# A minibinder against a nickel uptake transporter family protein

Let us begin with the surface the binder covers, a patch of strands and loops where tryptophans, prolines, threonines and a phenylalanine lie alongside glutamates and a lysine. It belongs to a nickel uptake transporter family protein from Cyclobacteriaceae, and our sequence may be just one domain of it.

Here is the target: METKKIFLMIAMLFTITSAWSHALWIVTSPKGEKGKKHEIKIHYGEYAEGHIEALDDWYSDTREFELWLVSPSGEKQKLGTTPHSKYFDASFTPEQDGEYFLYISHAAKDLGGKTIYQFNTSASVKVGHSNGKSLAESIPSDLKIIPQNENSYLVLYKNQVSPGTSVELAGPTGWSKVFTTDDLGMVTIETPWEGSYLLEAITSVKESGQHHGNPYEAIWRCATYRFDIIF

And here is the starting binder, 78 residues in three helices: SESPEELFEQLTELWDQLMELKRAGEGQSDEAKALFKEFKRILKEYVKARKEEDPDDDRYNEDWAERTINHLERLLAQ

In silico complex, binder last:
């Protein structure tokens, strides 16, 4: 292989790696109030690096995501979003007590090499007294992270437990740690620092087909869940 | 003087060692107490280094450090 071809291939691989190292995440308060407008922001970037991309730099068509709300009764509603220079905002006004879920699941139109990049993110908003079953399993994302008890999270892949899945936790000041889900699809995490955190689960699955008229050979999926720790 | 990044790496390593001792039922051992003392010393250095590097960022101040110490102390007592 000629030196020029090797250099070009290395540059392409570096670019592709940078593109799929990004994630979507939802910023919202974990508690809401019935009758009060609840604010939401959607970011794209590298959370651990503290880097939030300008909207013009979002990968492929990721800006065309749909934000969905699942009410405590299981009713689903698409939320409108408003673009800004570095984020989208949205809102809803809860009319029920209980747990709401927000989610995005978006497969980028453009392939990275022969790989589909699917970006998933979710958030929980609890309103009033919530003592019912979680509806997080009704979120239609292929890959999702569901909060469980204190410091425990369940990773589901196509609504089945996802054992052996890598989960990165990024926290304050660039702190991060990698966990692996157990045989039940569970991780128990450590939050040494007070501040903001992001969980990121990643899968890469061999699968062949056509994506917007182009052949693909793999699907890369990311799912995120943002939360805060206060001591 | 060490950078905030270098101090934070040391804090992370000490935290991991302390949690390993806790999981082994040794969170109150003499070894854990020595590591916790070292953690507290380095955490104070970290706060100072952060304040010097970025005086306008008050998120990682003395109060944050105190809450961190109290949280870790509670974990080790379990």
């Amino acid at each position: 292989m000629e030196t020029k071809k090797i250099f070009l291939m290395i540059a392409m691989l570096f670019t592709i790696t940078s593109a799929w190292s990004h994630a979507l995440w939802i910023v919202t308060s974990p508690k809401g109030e019935k009758g009060k407008k609840h604010e939401i922001k959607i970011h794209y970037g590298e959370y651990a690096e503290g880097h939030i991309e300008a909207l013009d730099d979002w990968y492929s068509d990721t800006r065309e995501f749909e934000l969905w709300l699942v009410s405590p009764s299981g009713e689903k509603q698409k939320l409108g979003t408003t673009p800004h220079s570095k984020y989208f905002d949205a809102s809803f006004t809860p009319e029920q007590d209980g747990e709401y879920f927000l989610y995005i699941s978006h497969a980028a139109k453009d392939l990275g090499g022969k790989t589909i990049y699917q970006f998933n993110t979710s958030a929980s908003v609890k309103v009033g007294h919530s003592n019912g079953k979680s509806l997080a399993e009704s979120i239609p994302s292929d890959l999702k992270i569901i909060p469980q008890n204190e410091n425990s999270y369940l990773v589901l892949y196509k609504n089945q437990v996802s054992p052996g899945t890598s989960v990165e936790l990024a926290g304050p000041t660039g702190w991060s740690k990698v966990f692996t889900t157990d045989d039940l699809g569970m991780v128990t995490i450590e939050t040494p620092w007070e501040g903001s955190y992001l969980l990121e689960a990643i899968t890469s699955v061999k699968e062949s087909g056509q994506h917007h008229g182009n052949p693909y050979e793999a699907i890369w999926r990311c799912a995120t869940y943002r939360f805060d720790i206060i001591f | 003087s060490e950078s905030p990044e270098e101090l934070f790496e040391q804090l992370t390593e000490l935290w991991d060692q302390l949690m390993e001792l806790k999981r082994a039922g040794e969170g109150q051992s003499d070894e854990a107490k020595a590591l916790f003392k070292e953690f507290k010393r380095i955490l104070k250095e970290y706060v100072k280094a952060r304040k010097e590097e970025d005086p306008d960022d008050d998120r990682y101040n003395e109060d944050w450090a105190e809450r961190t110490i109290n949280h870790l102390e509670r974990l080790l007592a379990q």

The structures and the effects on binding are all computed rather than measured, so they may be mistaken.

## Round 1

We start on the binder with Gln17 to Arg, Lys51 to Ala and Glu66 to Gln, one in each helix. Together they are predicted to improve binding. None of these positions keeps a steady contact with the target, before or after, so the contacts do not explain the gain. We carry all three forward as the best design so far.

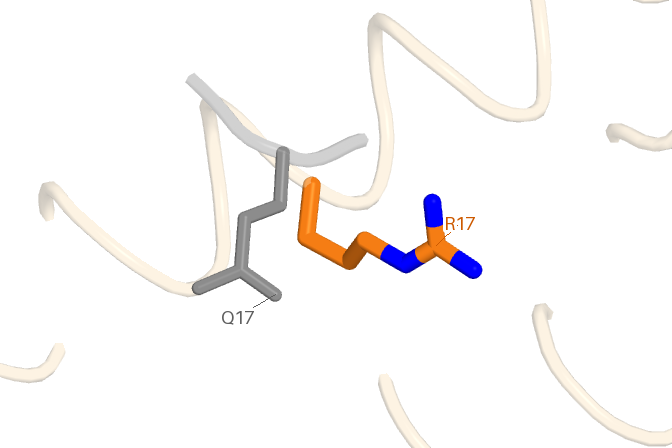
Gln17 to Arg, with the old side chain in gray and the new in orange; target residues are blue in close-ups, but none is near enough to appear here. Here and below, any dashes link polar atoms that lie close in one sampled model; the text counts only contacts that most of the models share.

## Round 2

Next come Trp15 to Met, Tyr60 to Trp and His71 to Leu. Predicted affinity is lower than for the best design so far. In helix 1, methionine keeps the tryptophan's contact with target Pro192 and adds Trp193. Loop position 60 stays against target Pro172 and Thr173. In helix 3, leucine meets target Phe231, as histidine does, and also reaches Pro192 and Trp193.

Binder Asp16 even gains a salt bridge to target Lys177. The contacts therefore offer no clear reason for the loss, and we drop the set.

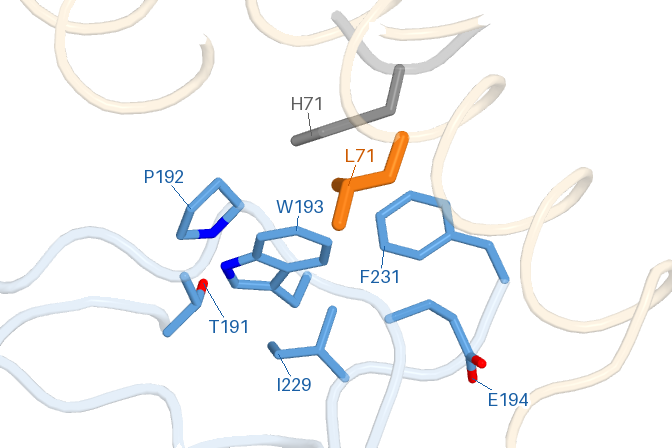
His71 to Leu, near target Pro192, Trp193 and Phe231.

## Round 3

With Trp15 to Phe, Asp30 to Pro and Thr68 to Leu, the design is predicted to bind far worse. Beforehand, Trp15 rests on target Pro192 and Thr68 on target Trp193, while Asp30 has no lasting partner. Afterward the binder cannot be placed reliably, so we have no new contacts to read. Proline may disturb helix 2, or leucine may crowd the interface. We keep none of them.

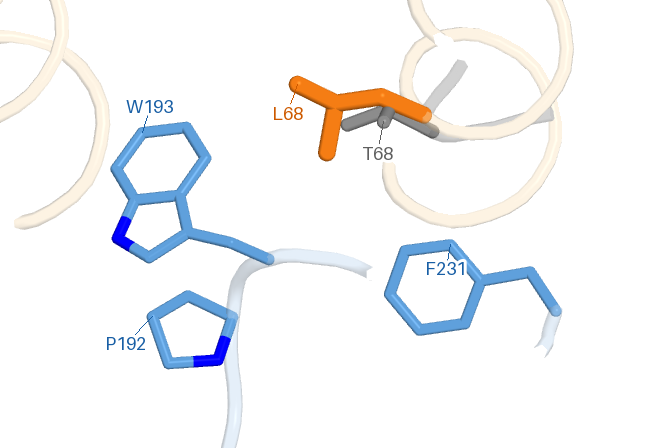
Thr68 to Leu, with target Pro192, Trp193 and Phe231.

## Round 4

Now take Phe39 to Trp and Tyr46 to Glu, both in helix 2, along with Tyr60 to Trp. This combination is predicted to impair binding severely. Position 39 still meets target Trp193, but Tyr46's hydrogen bond to target Thr173 gives way to a glancing touch. Position 60 keeps Thr173 and loses target Pro172. A looser hold on those two neighbors may be the cost, and the best design so far stands.

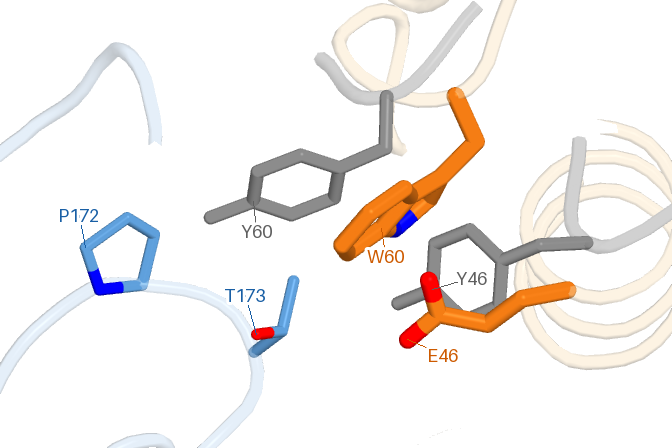
Tyr60 to Trp and Tyr46 to Glu, beside target Pro172 and Thr173.

## Round 5

What about Leu11 to Ile, Arg50 to Ile and Tyr60 to Phe? Predicted affinity is much lower. Position 11, in helix 1, still lies against target Trp193, and position 60 against target Pro172 and Thr173. Only Arg50's faint contact with Thr173 disappears, which hardly explains so large a drop. The missing tyrosine hydroxyl could matter, as could placing beta-branched isoleucines in helices. We leave these behind.

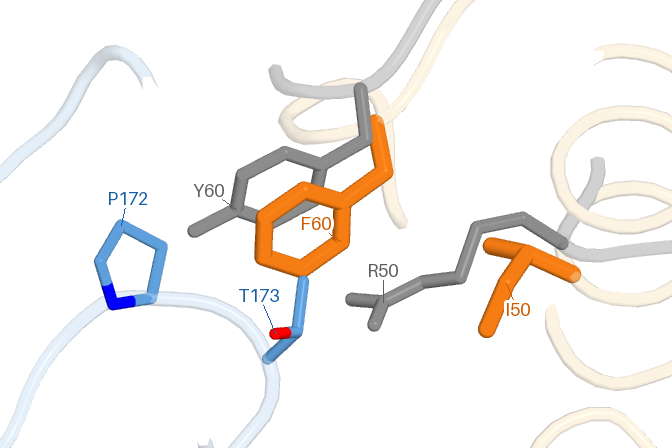
Tyr60 to Phe and Arg50 to Ile, with target Pro172 and Thr173.

## Round 6

Here we have a single substitution, His71 to Tyr, and it is predicted to impair binding. Either ring sits against target Phe231, so the contact alone does not tell us why. Leucine at this position also belongs to a losing design, which suggests that histidine's compact, polar ring suits the spot. His71 stays.

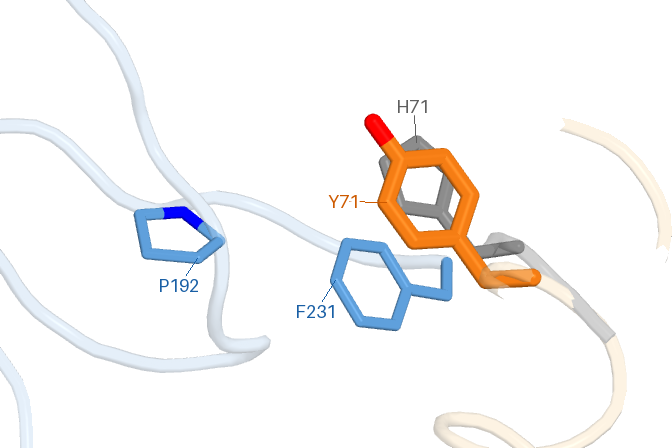
His71 to Tyr, next to target Pro192 and Phe231.

## Round 7

This round combines Phe8 to Gly, Tyr60 to His and Arg67 to Glu. The result is predicted to bind much worse. In the best design so far, Phe8 in helix 1 touches target Thr173, Trp175 and Trp193, Tyr60 covers target Pro172 and Thr173, and Arg67 in helix 3 forms a salt bridge with target Glu194.

The variant has no trustworthy modelled position on the target. Glycine removes a whole side chain and glutamate reverses a charge, so both are plausible culprits, but we cannot apportion the blame. All three substitutions are discarded.

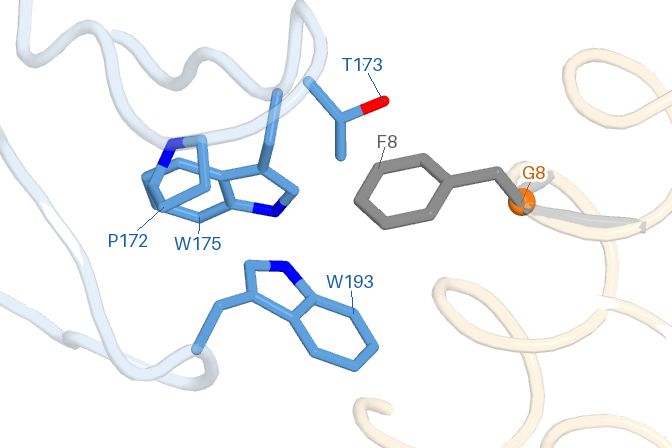
Phe8 to Gly, laid onto the earlier design's pose, with target Pro172, Thr173, Trp175 and Trp193.

## Round 8

Phe8 to Met comes on its own, and predicted affinity is higher. Methionine keeps the contacts with target Thr173 and Trp193 but gives up Trp175, which binder Thr12 now touches. Binder Asp16 gains a salt bridge to target Lys177, and binder Tyr60 a hydrogen bond to the backbone of target Thr173.

One reading is that a slimmer, flexible side chain, still hydrophobic, lets the surrounding residues settle more favorably. Met8 joins the best design so far.

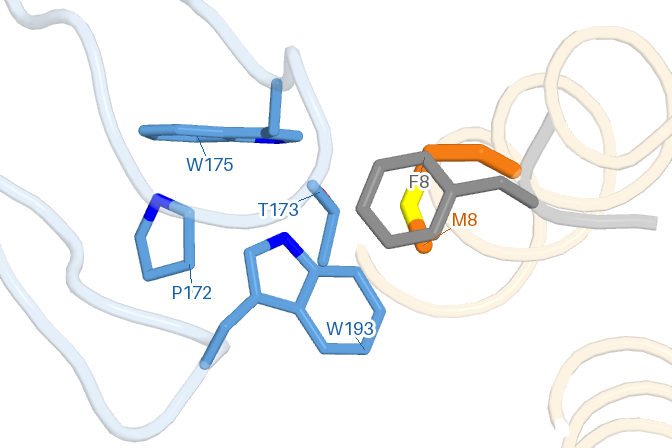
Phe8 to Met, among target Pro172, Thr173, Trp175 and Trp193.

## Round 9

We turn to Thr12 to Leu, Phe39 to Lys and Arg67 to Lys, which are predicted to impair binding greatly. Leucine keeps target Trp175 and adds Trp193. Lys67 preserves the salt bridge to target Glu194, though its chain now leans on target Phe231 instead. Lys39, however, only grazes Trp193, where phenylalanine sits snugly.

Elsewhere, binder Tyr46 loses its packing with target Thr173, and binder Trp64 its hydrogen bond to the Glu194 backbone. Trading an aromatic ring for a charge beside Trp193 is a likely cause, though it is not isolated. Nothing is carried forward.

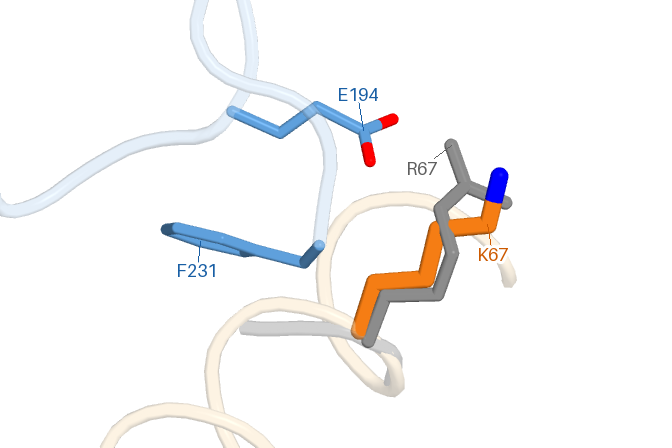
Arg67 to Lys, with target Glu194 and Phe231.

## Round 10

Arg23 to Tyr, in helix 1, leaves predicted affinity about the same. Arginine makes a salt bridge with target Glu190, whereas tyrosine finds no steady partner. That bridge apparently adds little, perhaps because water competes for both charges. We stay with Arg23.

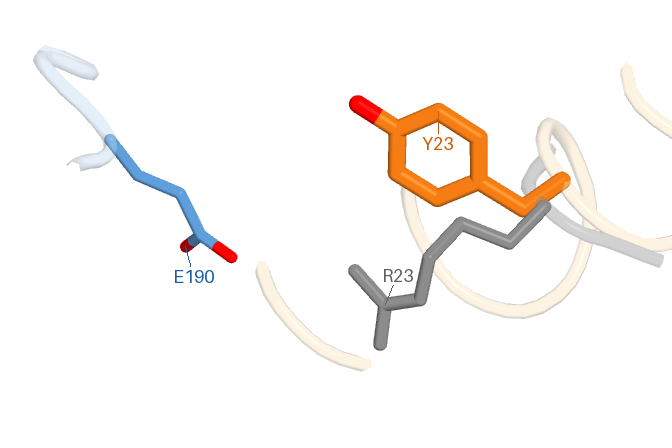
Arg23 to Tyr, with target Glu190.

## Round 11

Consider Leu11 to Arg, Tyr46 to Met and Tyr60 to Met. This design is predicted to bind far worse. Arginine retains leucine's contact with target Trp193 and adds a hydrogen bond to the backbone of target Pro192. Position 46 shifts from target Thr173 to Trp193. Met60 merely brushes those two residues, losing the tyrosine's packing with target Pro172 and Thr173 and its backbone hydrogen bond.

Binder Thr68 picks up target Phe231, but binder Asp16, Phe39 and Trp64 let go of target Lys177, Trp193 and Thr173, respectively. The losses, many around Thr173, seem to outweigh the gains, and we set the variant aside.

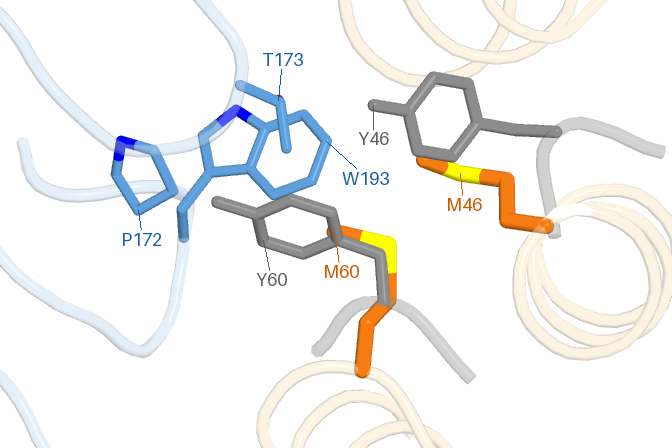
Tyr60 to Met and Tyr46 to Met, near target Pro172, Thr173 and Trp193.

## Round 12

The substitutions here are Met8 to Phe, Asp16 to Ser and Phe39 to Tyr. Predicted affinity is far lower. Phe8 regains target Trp175, and position 39 remains against target Trp193. Serine removes Asp16's close approach to the like-charged target Glu190, but also its bridge to Lys177. Binder Trp64 loses target Thr173.

Undoing round 8 probably accounts for part of the fall, and a hydroxyl in the hydrophobic surroundings of position 39 may add to it. The best design so far is unchanged.

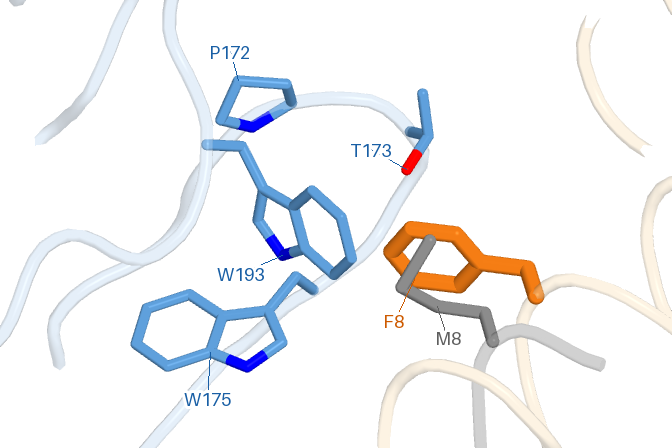
Met8 to Phe, with target Pro172, Thr173, Trp175 and Trp193.

## Round 13

Arg67 to Glu, this time alone, is predicted to impair binding. Arginine lies along target Glu194 and pairs with its charge, while glutamate puts one negative charge beside another. Binder Trp64 gains packing with Glu194, and binder Leu11 slips off target Trp193. Turning attraction into repulsion is the simplest explanation, so we keep Arg67.

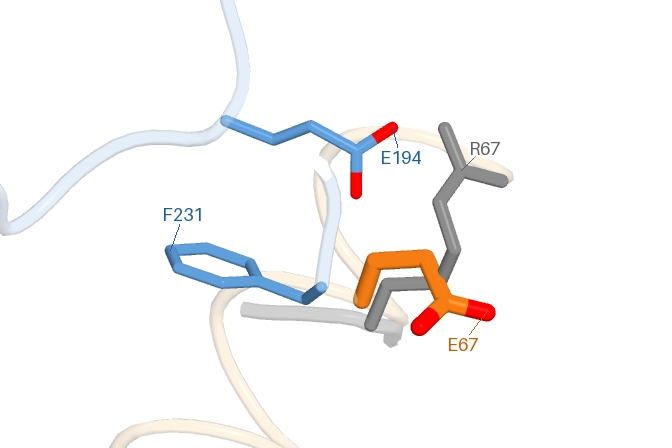
Arg67 to Glu, beside target Glu194 and Phe231.

## Round 14

With Arg50 to Thr, in helix 2, predicted binding is essentially unchanged. Arginine only skims target Thr173, and threonine makes no consistent contact, so there seems to be little to lose. The substitution is not adopted.

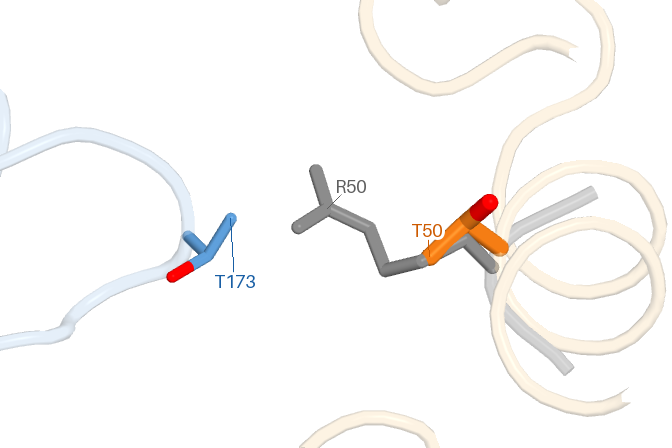
Arg50 to Thr, with target Thr173.

## Round 15

At the same position, Arg50 to Trp is predicted to bind about as well as the best design so far. The light touch on target Thr173 goes, and the large ring finds no stable contact of its own. Position 50 appears to tolerate very different shapes, hinting that the drop in round 5 owes more to the other substitutions. Arg50 remains.

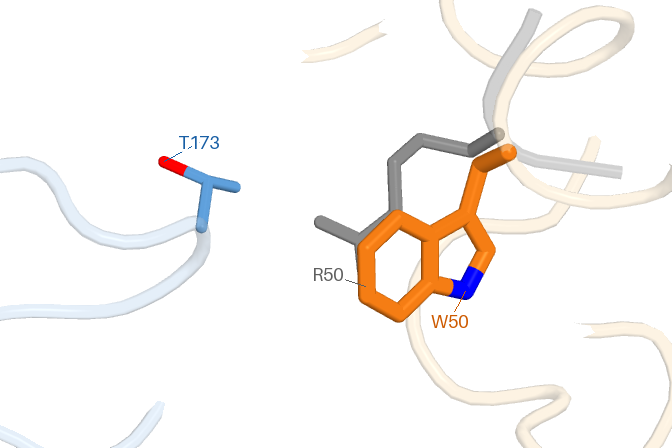
Arg50 to Trp, with target Thr173.

## What this target wants

The best design overall comes from round 8. It carries Phe8 to Met, Gln17 to Arg, Lys51 to Ala and Glu66 to Gln. It is predicted to bind far better than the start, and its interface is modelled with confidence.

Here is its sequence: SESPEELMEQLTELWDRLMELKRAGEGQSDEAKALFKEFKRILKEYVKARAEEDPDDDRYNEDWAQRTINHLERLLAQ

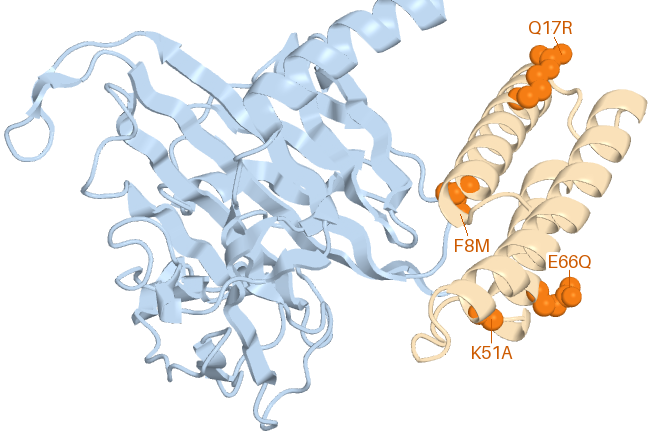
The whole final complex, with the target in pale blue, the binder in pale orange and the side chains that differ from the start as orange spheres.

The predictions favor a largely hydrophobic cradle for target Trp193, built from binder Met8, Leu11, Phe39, Trp64 and Thr68, with flexible methionine preferred over phenylalanine at position 8. Around it, binder Thr12 meets target Trp175, Trp15 meets target Pro192, and His71, preferred over tyrosine, meets target Phe231.

They also favor keeping binder Tyr46 and Tyr60 against target Thr173, with Tyr60 supplying both a ring and a hydrogen bond. Every design that replaces either tyrosine or Phe39 fares worse, although always with other substitutions present. Among the charges, a positive side chain at position 67, facing target Glu194, has the clearest support. Binder Asp16 may help through target Lys177, while positions 23 and 50 look tolerant.

Finally, the predictions argue against a negative charge facing target Glu194 and, less certainly, against polar groups at binder position 39 or emptying position 8. They favor preserving the fit around target Trp193 and Thr173 over simply adding contacts.